The surface in question lay on the bacteriophage protein Gp15: a helical patch of leucines, alanines and glutamines, bordered by loops carrying charged and aromatic side chains. The binder was a nanobody, with the usual three loops, CDR1, CDR2 and CDR3.

Here is the target: MNCLLLEGSLPDSIDGVPIYPDYRNMIRFEQILEDDTLTDEQKTLLAAAQLFDRLPPGGIARAADRLQWFYRRGAEGSGAQPGSRARAWDLTVDAGCIYAAFLQAYGIDLVRVPFLHWWAFLDLLENLPEHTLMAQKMQLRTMNLSEIKDAKLRERYKKLQRQAALPPRRGRKDNAAETLAQRVQRRHAEAKQQLERRKADGV

And here is the starting nanobody: EVQLVESGGGLVQAGGSLRLFCAASGFTVSDYFMAWLRQAPGKRREWVALIAQDGSTYYADSVKDRFTISRDNAKNTVSLQMNSLKPEDTAIYFCARFSGGERILWGQGTQVTVSS

This is the structural model for those sequences.
């Protein structure tokens, strides 16, 4: 359900804690997630310090869950990343193309704009006009070539799709990878279960 | 203009104590998440302790009950009291300020060496 036009659909707080919901913070979050020198706890704390004014109630596990929820535009559970399931865009690889498209389509200079909410940025990105090069790249990357009946035309689009393709994502190999929030939740549940066993054994 | 300066590092015997200080200029420490992190040679930088704006404190499991982060708002400093030091605590210790929408501000670091 799209709630963008509803009151409070662009949150500025989570769990009663003010956030800094600018799209740049979520680009930084993606960079944190891909940093193999950081533990999951370090990733969560660094990302929380960028998004929240203070840690939300419920500690690290809750913070990880709410970071992921906000990153995924309010989707609960293990949803796909904000890009398409076929990876329509990448904020690093496509940075110049996205910048040009936002300036051309909306008159928004992404380098100089004082503030743009992450959810609004995603909505604008995903709905770029078809004449922008960024929209054309996203369309090529997600195109189902089997629907093209002319074999010669299909081969042409296959070549264009390869030319527009994103490189493999560093540090992740498939879509089934456990998310940061899921890893933190699992460790929290394991620690809680161990505490309950110690209470039961401390007769 | 805006900077963090760590001090108090040095050489200490195992089982000993050391207190690190982080002096902030150009901003008020109580307005931000402030943290201590450390990096041993060839190892990942790891967080050590964090103090939130409301004074809530958080610690890595490896230092819990041995280290204490605190804040002195009058001096605009953050400190780390390190007790029961072990050789594995040997690292460069960095003070950090976290702020949404801005790059993390790092100090230059102060060396702590724990000898057996």
């Amino acid at each position: 359900m799209n709630c963008l036009l509803l009151e409070g659909s662009l949150p500025d707080s989570i769990d009663g804690v003010p956030i800094y919901p600018d799209y740049r913070n979520m680009i930084r979050f993606e960079q944190i997630l891909e940093d193999d020198t950081l533990t999951d706890e370090q990733k969560t704390l660094l990302a929380a310090a960028q998004l929240f004014d203070r840690l939300p109630p419920g500690g690290i596990a809750r913070a990880a869950d709410r970071l992921q929820w906000f990153y995924r535009r309010g989707a609960e559970g293990s949803g796909a990343q904000p890009g398409s399931r076929a990876r329509a865009w990448d904020l690093t690889v496509d940075a110049g193309c996205i910048y040009a498209a936002f300036l051309q389509a909306y008159g928004i200079d992404l380098v100089r704009v004082p503030f743009l909410h992450w959810w609004a940025f995603l909505d604008l990105l995903e709905n770029l006009p078809e004449h922008t090069l960024m929209a054309q790249k996203m369309q090529l990357r997600t195109m189902n070539l089997s629907e093209i009946k002319d074999a010669k035309l299909r081969e042409r689009y296959k070549k264009l799709q390869r030319q527009a393709a994103l490189p493999p994502r560093r540090g992740r190999k498939d879509n089934a990878a456990e998310t940061l929030a899921q890893r933190v939740q699992r460790r929290h549940a394991e620690a809680k279960q161990q505490l309950e066993r110690r209470k039961a054994d401390g007769v | 203009e805006v900077q963090l300066v760590e001090s108090g590092g040095g050489l200490v015997q195992a089982g000993g104590s050391l207190r690190l200080f982080c002096a902030a200029s150009g901003f008020t420490v109580s307005d931000y998440f402030m943290a201590w992190l450390r990096q041993a040679p060839g190892k990942r930088r790891e967080w050590v302790a964090l103090i939130a704006q409301d004074g809530s404190t958080y610690y890595a499991d490896s230092v819990k009950d041995r280290f204490t982060i605190s804040r002195d708002n009058a001096k605009n400093t953050v400190s780390l009291q390190m007790n029961s030091l072990k050789p594995e605590d040997t690292a460069i210790y960095f003070c950090a300020r976290f702020s949404g929408g801005e790059r993390i501000l790092w100090g230059q670091g102060t060396q702590v060496t724990v000898s057996s």

We will number residues straight along each chain, without an antibody numbering scheme. Every structure you will hear about was computed, and every verdict on binding was a prediction from a modeled interface, with nothing measured. Each trial edited the running best and was compared with it. At first that was the starting nanobody, which had no reliable placement on the target.

## Trial 1

What F33E/G101R did to predicted binding was weaken it. The binder traded an aromatic ring in CDR1 for a negative charge, and a flexible CDR3 glycine for a long, positive side chain. Neither version docked convincingly, so contacts could not explain the decline.

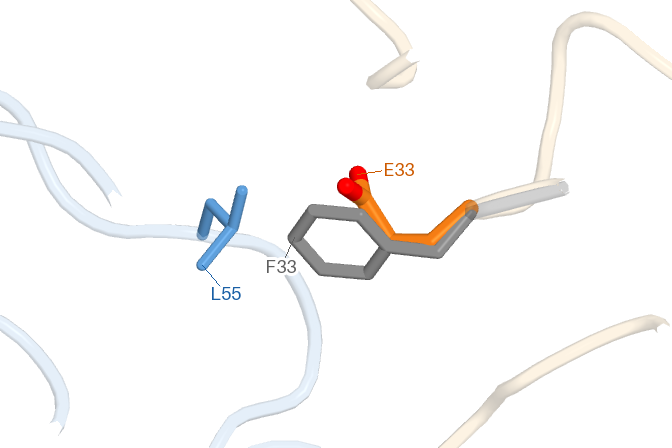
F33E near target L55, with the old binder laid onto the new pose, the old side chain in gray, the new in orange and target residues in blue. The close-ups each come from a single predicted structure, whose polar contacts are dashed; only those that persist from model to model count as bonds in the text.

## Trial 2

In silico, the F98Y/G100D variant's predicted affinity declined relative to the running best. Both edits made CDR3 more polar, one adding a hydroxyl and the other a carboxylate. Such groups are costly to bury without partners, but the placement was too uncertain to say whether that happened.

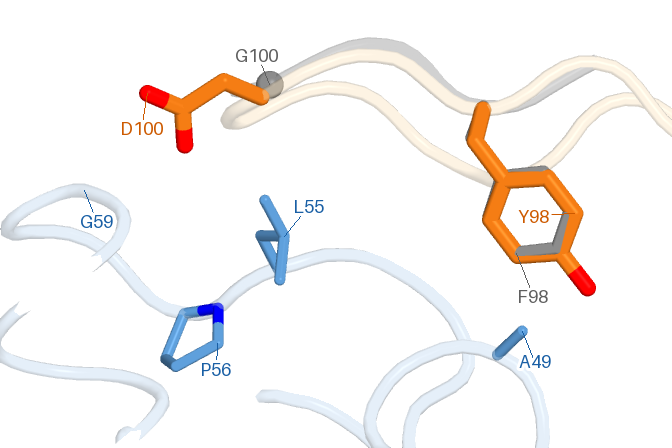
F98Y/G100D with target A49, L55, P56 and G59, the old binder overlaid on the new pose.

## Trial 3

For F33L/F98M, the computed change in binding was a decrease. Rings in the binder's CDR1 and CDR3 gave way to side chains that were still hydrophobic, but more flexible and no longer flat. Again there was no dependable interface to inspect.

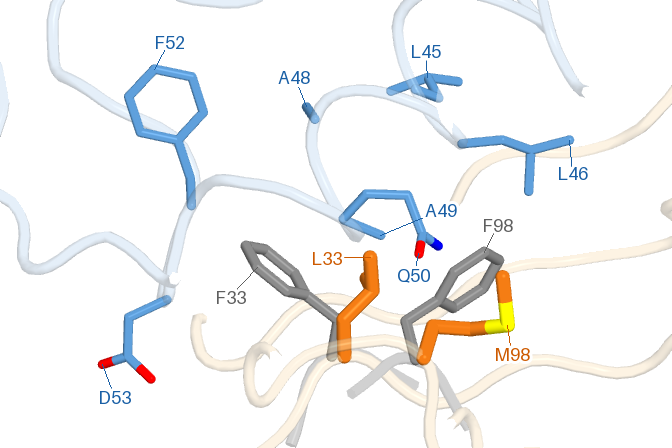
F33L/F98M with target L45, L46, A48, A49, Q50, F52 and D53.

## Trial 4

F98L/G100A made predicted binding about the same. These were mild CDR3 edits, keeping one position hydrophobic and adding a methyl group at the other. A tie between two poorly placed designs told us little, and we kept the starting nanobody.

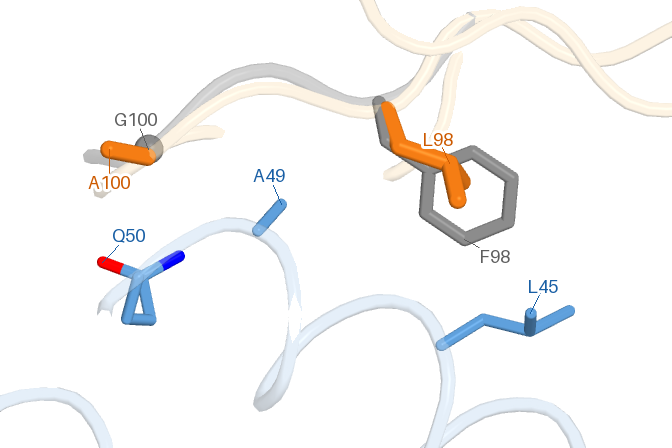
F98L/G100A with target L45, A49 and Q50, the old binder overlaid on the new pose.

## Trial 5

What Y58L/G100F did to modeled binding was reduce it. The binder lost an aromatic ring in CDR2 and gained one in CDR3, where glycine had left the backbone free to bend. Its position remained unresolved, and so did the cause.

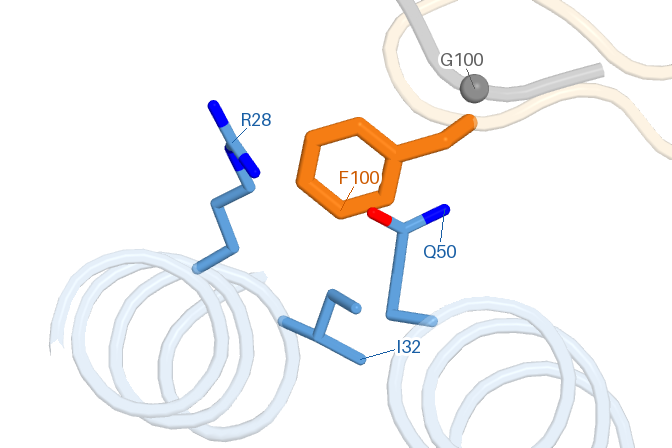
G100F with target R28, I32 and Q50, the old binder overlaid on the new pose.

## Trial 6

The F33Y/R103V variant's computed affinity fell below that of the running best. The CDR1 ring gained a hydroxyl, while CDR3 exchanged a positive charge for a short, branched side chain. No trustworthy contacts emerged to account for it.

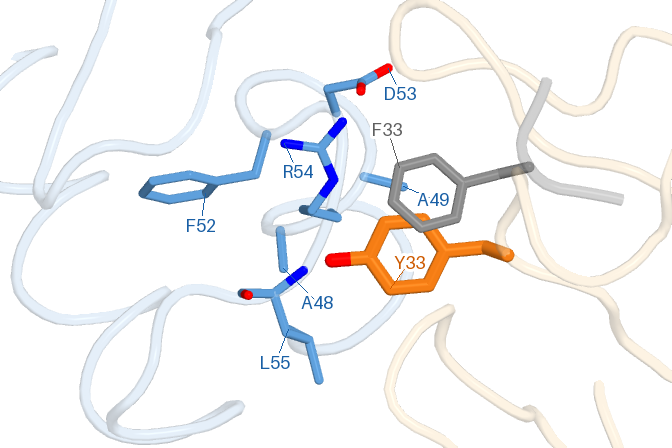
F33Y with target A48, A49, F52, D53, R54 and L55.

## Trial 7

For F33L/G101V, the predicted change in binding was downward. Leucine again replaced the binder's CDR1 ring, this time alongside a valine that would restrict the CDR3 backbone. The docking stayed ambiguous, leaving the two effects impossible to separate.

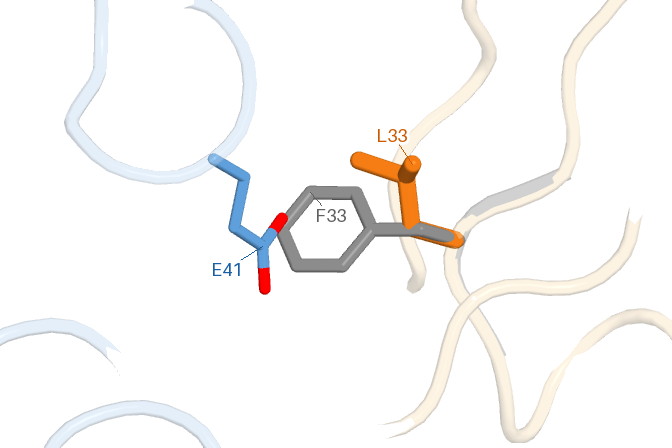
F33L with target E41, the old binder overlaid on the new pose.

## Trial 8

D54F/F98V made modeled binding weaker. An acid in the binder's CDR2 became a ring, and a ring in CDR3 shrank to valine. Moving hydrophobic bulk between loops produced no credible complex.

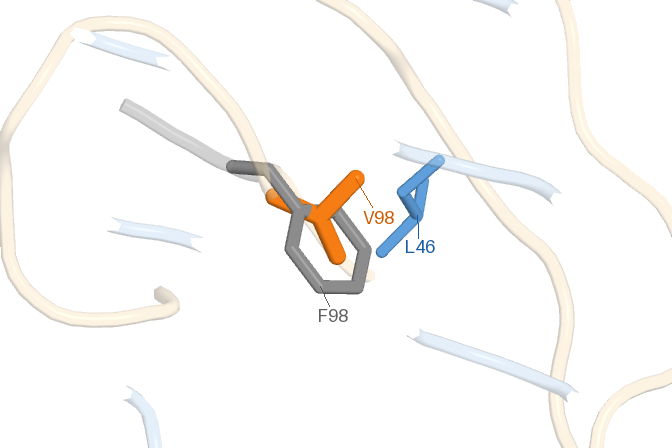
F98V with target L46, the old binder overlaid on the new pose.

## Trial 9

What F33R/F98L did to expected binding was lower it. The binder took on a positive charge in CDR1 and a smaller hydrophobic side chain in CDR3. With no settled placement, we had no structural explanation, and the starting nanobody remained the running best.

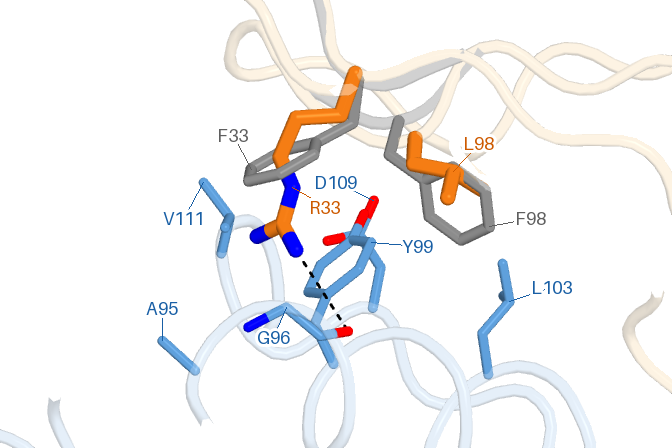
F33R/F98L with target A95, G96, Y99, L103, D109 and V111, the old binder overlaid on the new pose.

## Trial 10

In silico, the Q53N/Y58M variant's predicted affinity improved greatly over the running best. Both edits lay in CDR2, and now we had a well-defined complex to look at. Binder N53 rested against target R54 and L55 and formed a hydrogen bond to the L55 backbone. Binder M58 lay against Q42, L45 and L46 on the target's helix.

Asparagine carries glutamine's amide on a shorter arm, which may have suited a close approach to that backbone. Methionine is flexible and nonpolar, so it plausibly fitted around the leucines better than a rigid tyrosine ring. Neither edit was tested alone, so the credit belonged to the pair, and both were carried forward.

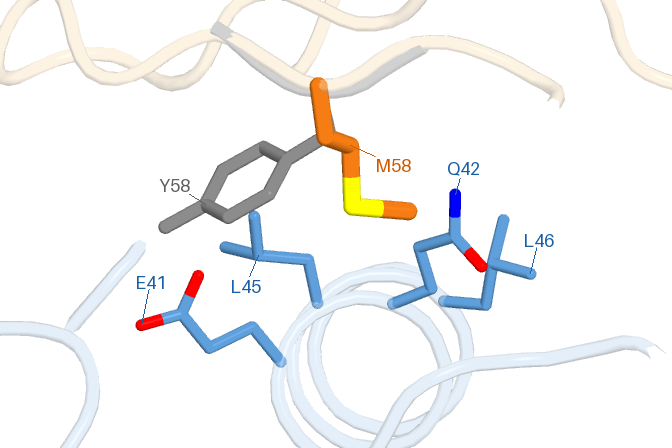
Y58M with target E41, Q42, L45 and L46, the old binder overlaid on the new pose.

## Trial 11

For N53T/F98N, the computed change in binding was a large decrease. Threonine in the binder's CDR2 still touched target R54, but lost both the packing against L55 and the hydrogen bond to its backbone. Its hydroxyl sits closer to the main chain than asparagine's amide and may have been unable to reach.

In CDR3, binder N98 met target A49 just as F98 had, but offered a polar amide to a methyl group. Either edit could have done the damage, and neither was kept.

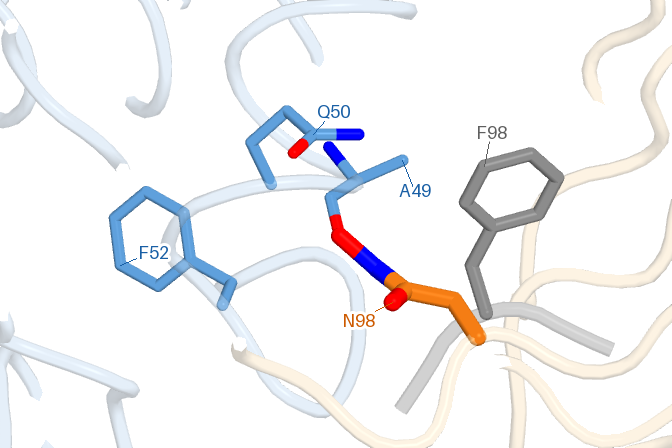
F98N with target A49, Q50 and F52.

## Trial 12

G101A/I104L left predicted binding about where it was. In CDR3, binder G101 had made a hydrogen bond to target Q50, backbone to backbone. Alanine lost that bond and only grazed target Y20, N25 and Q50. Binder position 104 had no lasting contact with the target as either isoleucine or leucine. The tie suggested that the Q50 bond was dispensable, and the running best stayed as it was.

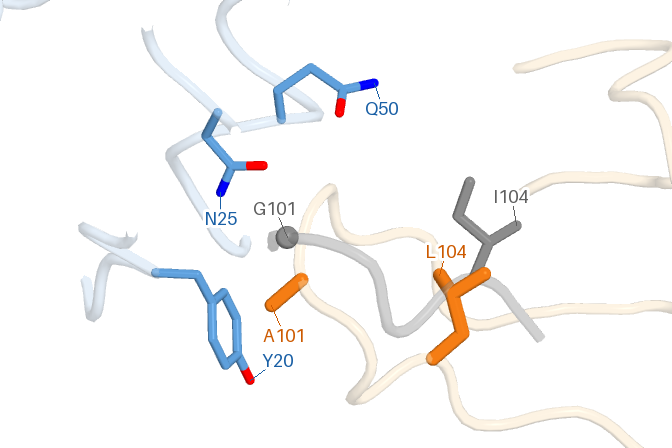
G101A/I104L with target Y20, N25 and Q50.

## Trial 13

What G101R/E102P did to predicted binding was strengthen it. The binder's CDR3 gave up the backbone bond from G101 to target Q50 and a salt bridge from E102 to target R28. In exchange, R101 formed a salt bridge with target D53, and both R101 and P102 leaned on target Y20. The unedited binder G100 also gained backbone hydrogen bonds to target N25 and to the backbone of A49.

Arginine can lay its long side chain along a ring while its tip reaches an acid. Proline packs well on aromatics and may have steadied the loop. G101R had been part of a losing pair in trial 1, but with a different partner and before the CDR2 edits, so its value may have depended on context. Both edits joined the running best.

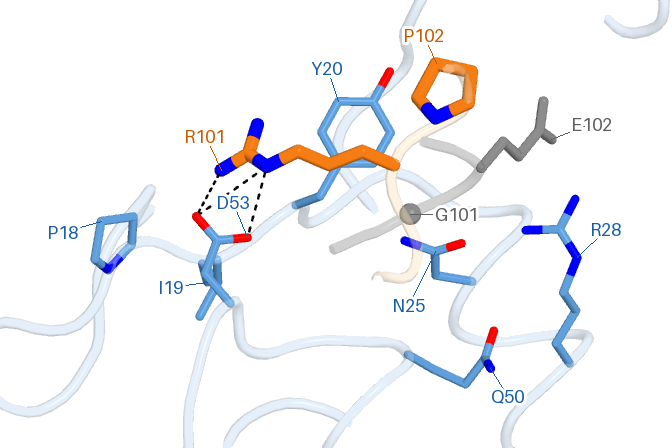
G101R/E102P with target P18, I19, Y20, N25, R28, Q50 and D53.

## Trial 14

The F33Y/P102I variant's modeled affinity dropped far below that of the running best. Binder F33, in CDR1, had nestled among target A48, A49, D53, R54 and L55, while P102, in CDR3, had rested on target Y20. After the edits, the nanobody could no longer be placed reliably. An added hydroxyl may have crowded the space around the ring, or losing proline may have loosened CDR3, but we could not tell which.

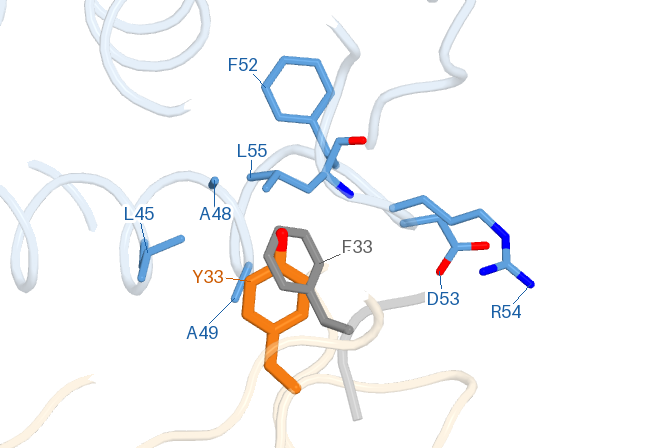
F33Y with target L45, A48, A49, F52, D53, R54 and L55.

## Trial 15

For F33S/F98N, the predicted change in binding was a steep fall. The binder's F33 and F98 had both touched target A49, with F33 extending to the adjoining loop. With small polar residues in their places, the defined binding mode disappeared. The likely reason was the loss of nonpolar surface over the target's alanines, though the share of each edit was unknown.

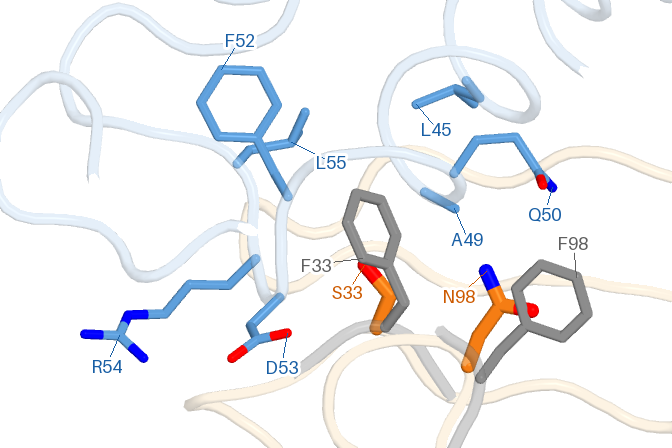
F33S/F98N with target L45, A49, Q50, F52, D53, R54 and L55, the variant overlaid on the earlier design's pose.

## Trial 16

D54E/G100S made computed binding weaker. In CDR2, binder D54 had only brushed target L55 and G59, and the longer glutamate settled against L55. In CDR3, S100 exchanged glycine's bonds to target N25 and A49 for packing on target P18, I19 and Y20 and hydrogen bonds to target D53.

Meanwhile binder R101, though unedited, lost both its contact with Y20 and its salt bridge. Serine appeared to have rearranged the loop and taken over its neighbor's partners. Notice that the edited residues gained contacts while the design as a whole fared worse.

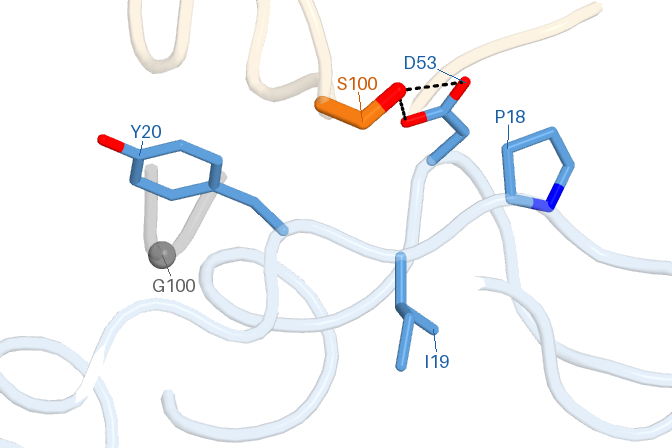
G100S with target P18, I19, Y20 and D53, the old binder overlaid on the new pose.

## Trial 17

What Y32F/F33L did to modeled binding was weaken it sharply. In CDR1, binder F32 pressed against target D53 and R54, which tyrosine had barely reached. Binder L33 kept target A49, D53 and R54 and added a backbone hydrogen bond with D53, but lost A48 and L55.

Over in CDR3, binder G100 lost its bond to target A49, and R101 lost its salt bridge to target D53. Leucine may have been too small to span the site as phenylalanine had, though the edit at position 32 could also have disturbed the fit.

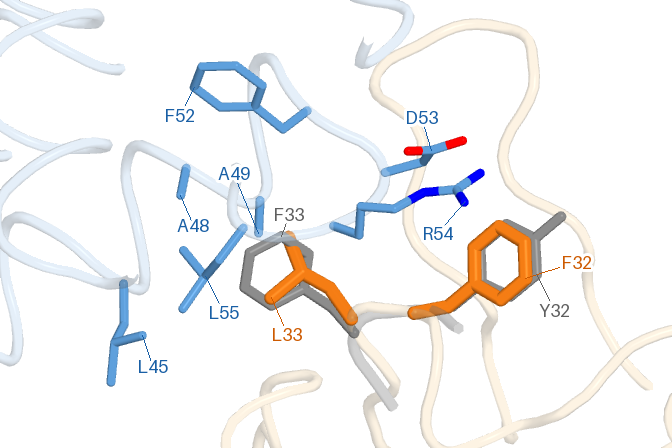
Y32F/F33L with target L45, A48, A49, F52, D53, R54 and L55.

## Trial 18

In silico, the L50M/Y59N variant's predicted affinity was on par with the running best. In CDR2, binder L50 had skimmed target L45, whereas methionine packed against target A49, with no evident benefit. Binder position 59 kept its hydrogen bond to target Q42. That bond came from the binder's backbone, which probably explained why the side chain could change. Neither edit was carried forward.

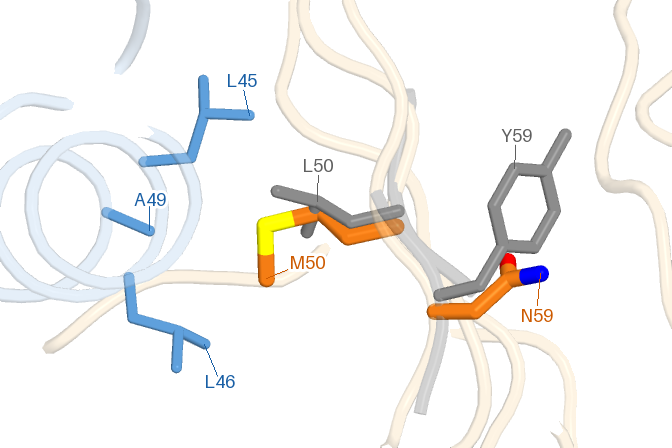
L50M/Y59N with target L45, L46 and A49.

## What the predictions favored

The overall best was the design from trial 13, carrying Q53N/Y58M/G101R/E102P. It had a confidently modeled interface and was predicted to bind far better than the starting nanobody.

Here is its sequence: EVQLVESGGGLVQAGGSLRLFCAASGFTVSDYFMAWLRQAPGKRREWVALIANDGSTMYADSVKDRFTISRDNAKNTVSLQMNSLKPEDTAIYFCARFSGRPRILWGQGTQVTVSS

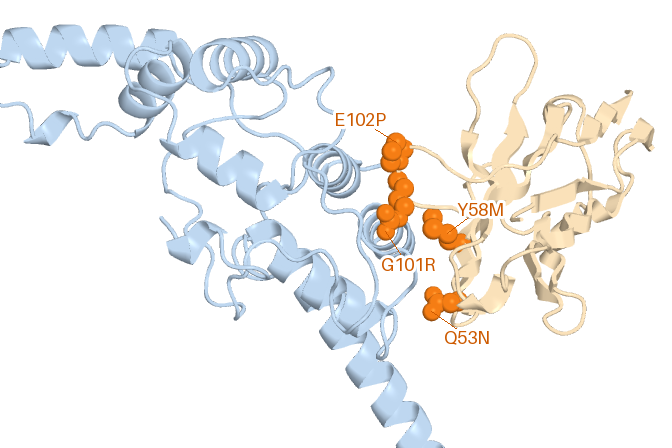
The whole final complex, with the target in pale blue, the binder in pale orange and side chains that differ from the start as orange spheres.

So what did this target want? Edits always came in pairs, so preferences at single positions remain inferences. Along the target's helix, the predictions favored nonpolar cover: a flexible methionine at binder position 58 over Q42, L45 and L46, framework W47 on L46, and F98 on A49. Binder S56 also touched target L45, and the backbone of binder Y59 bonded to target Q42.

Where that helix met the target's loop, they favored phenylalanine at binder position 33, spanning A48 to L55, and a short amide at binder position 53 to reach the L55 backbone, with binder A52 alongside. In CDR3, they favored glycine at 100 for backbone bonds to target N25 and A49, arginine at 101 for target D53 and Y20, and proline at 102 against Y20.

The predictions tolerated the edits tried at binder positions 50, 59 and 104. They argued against replacing binder F33, since every variant that did so fared worse, and against a small polar residue at 98 or threonine at 53. They also argued against edits that won new local contacts at the cost of the backbone bonds and salt bridge holding CDR3 to the target.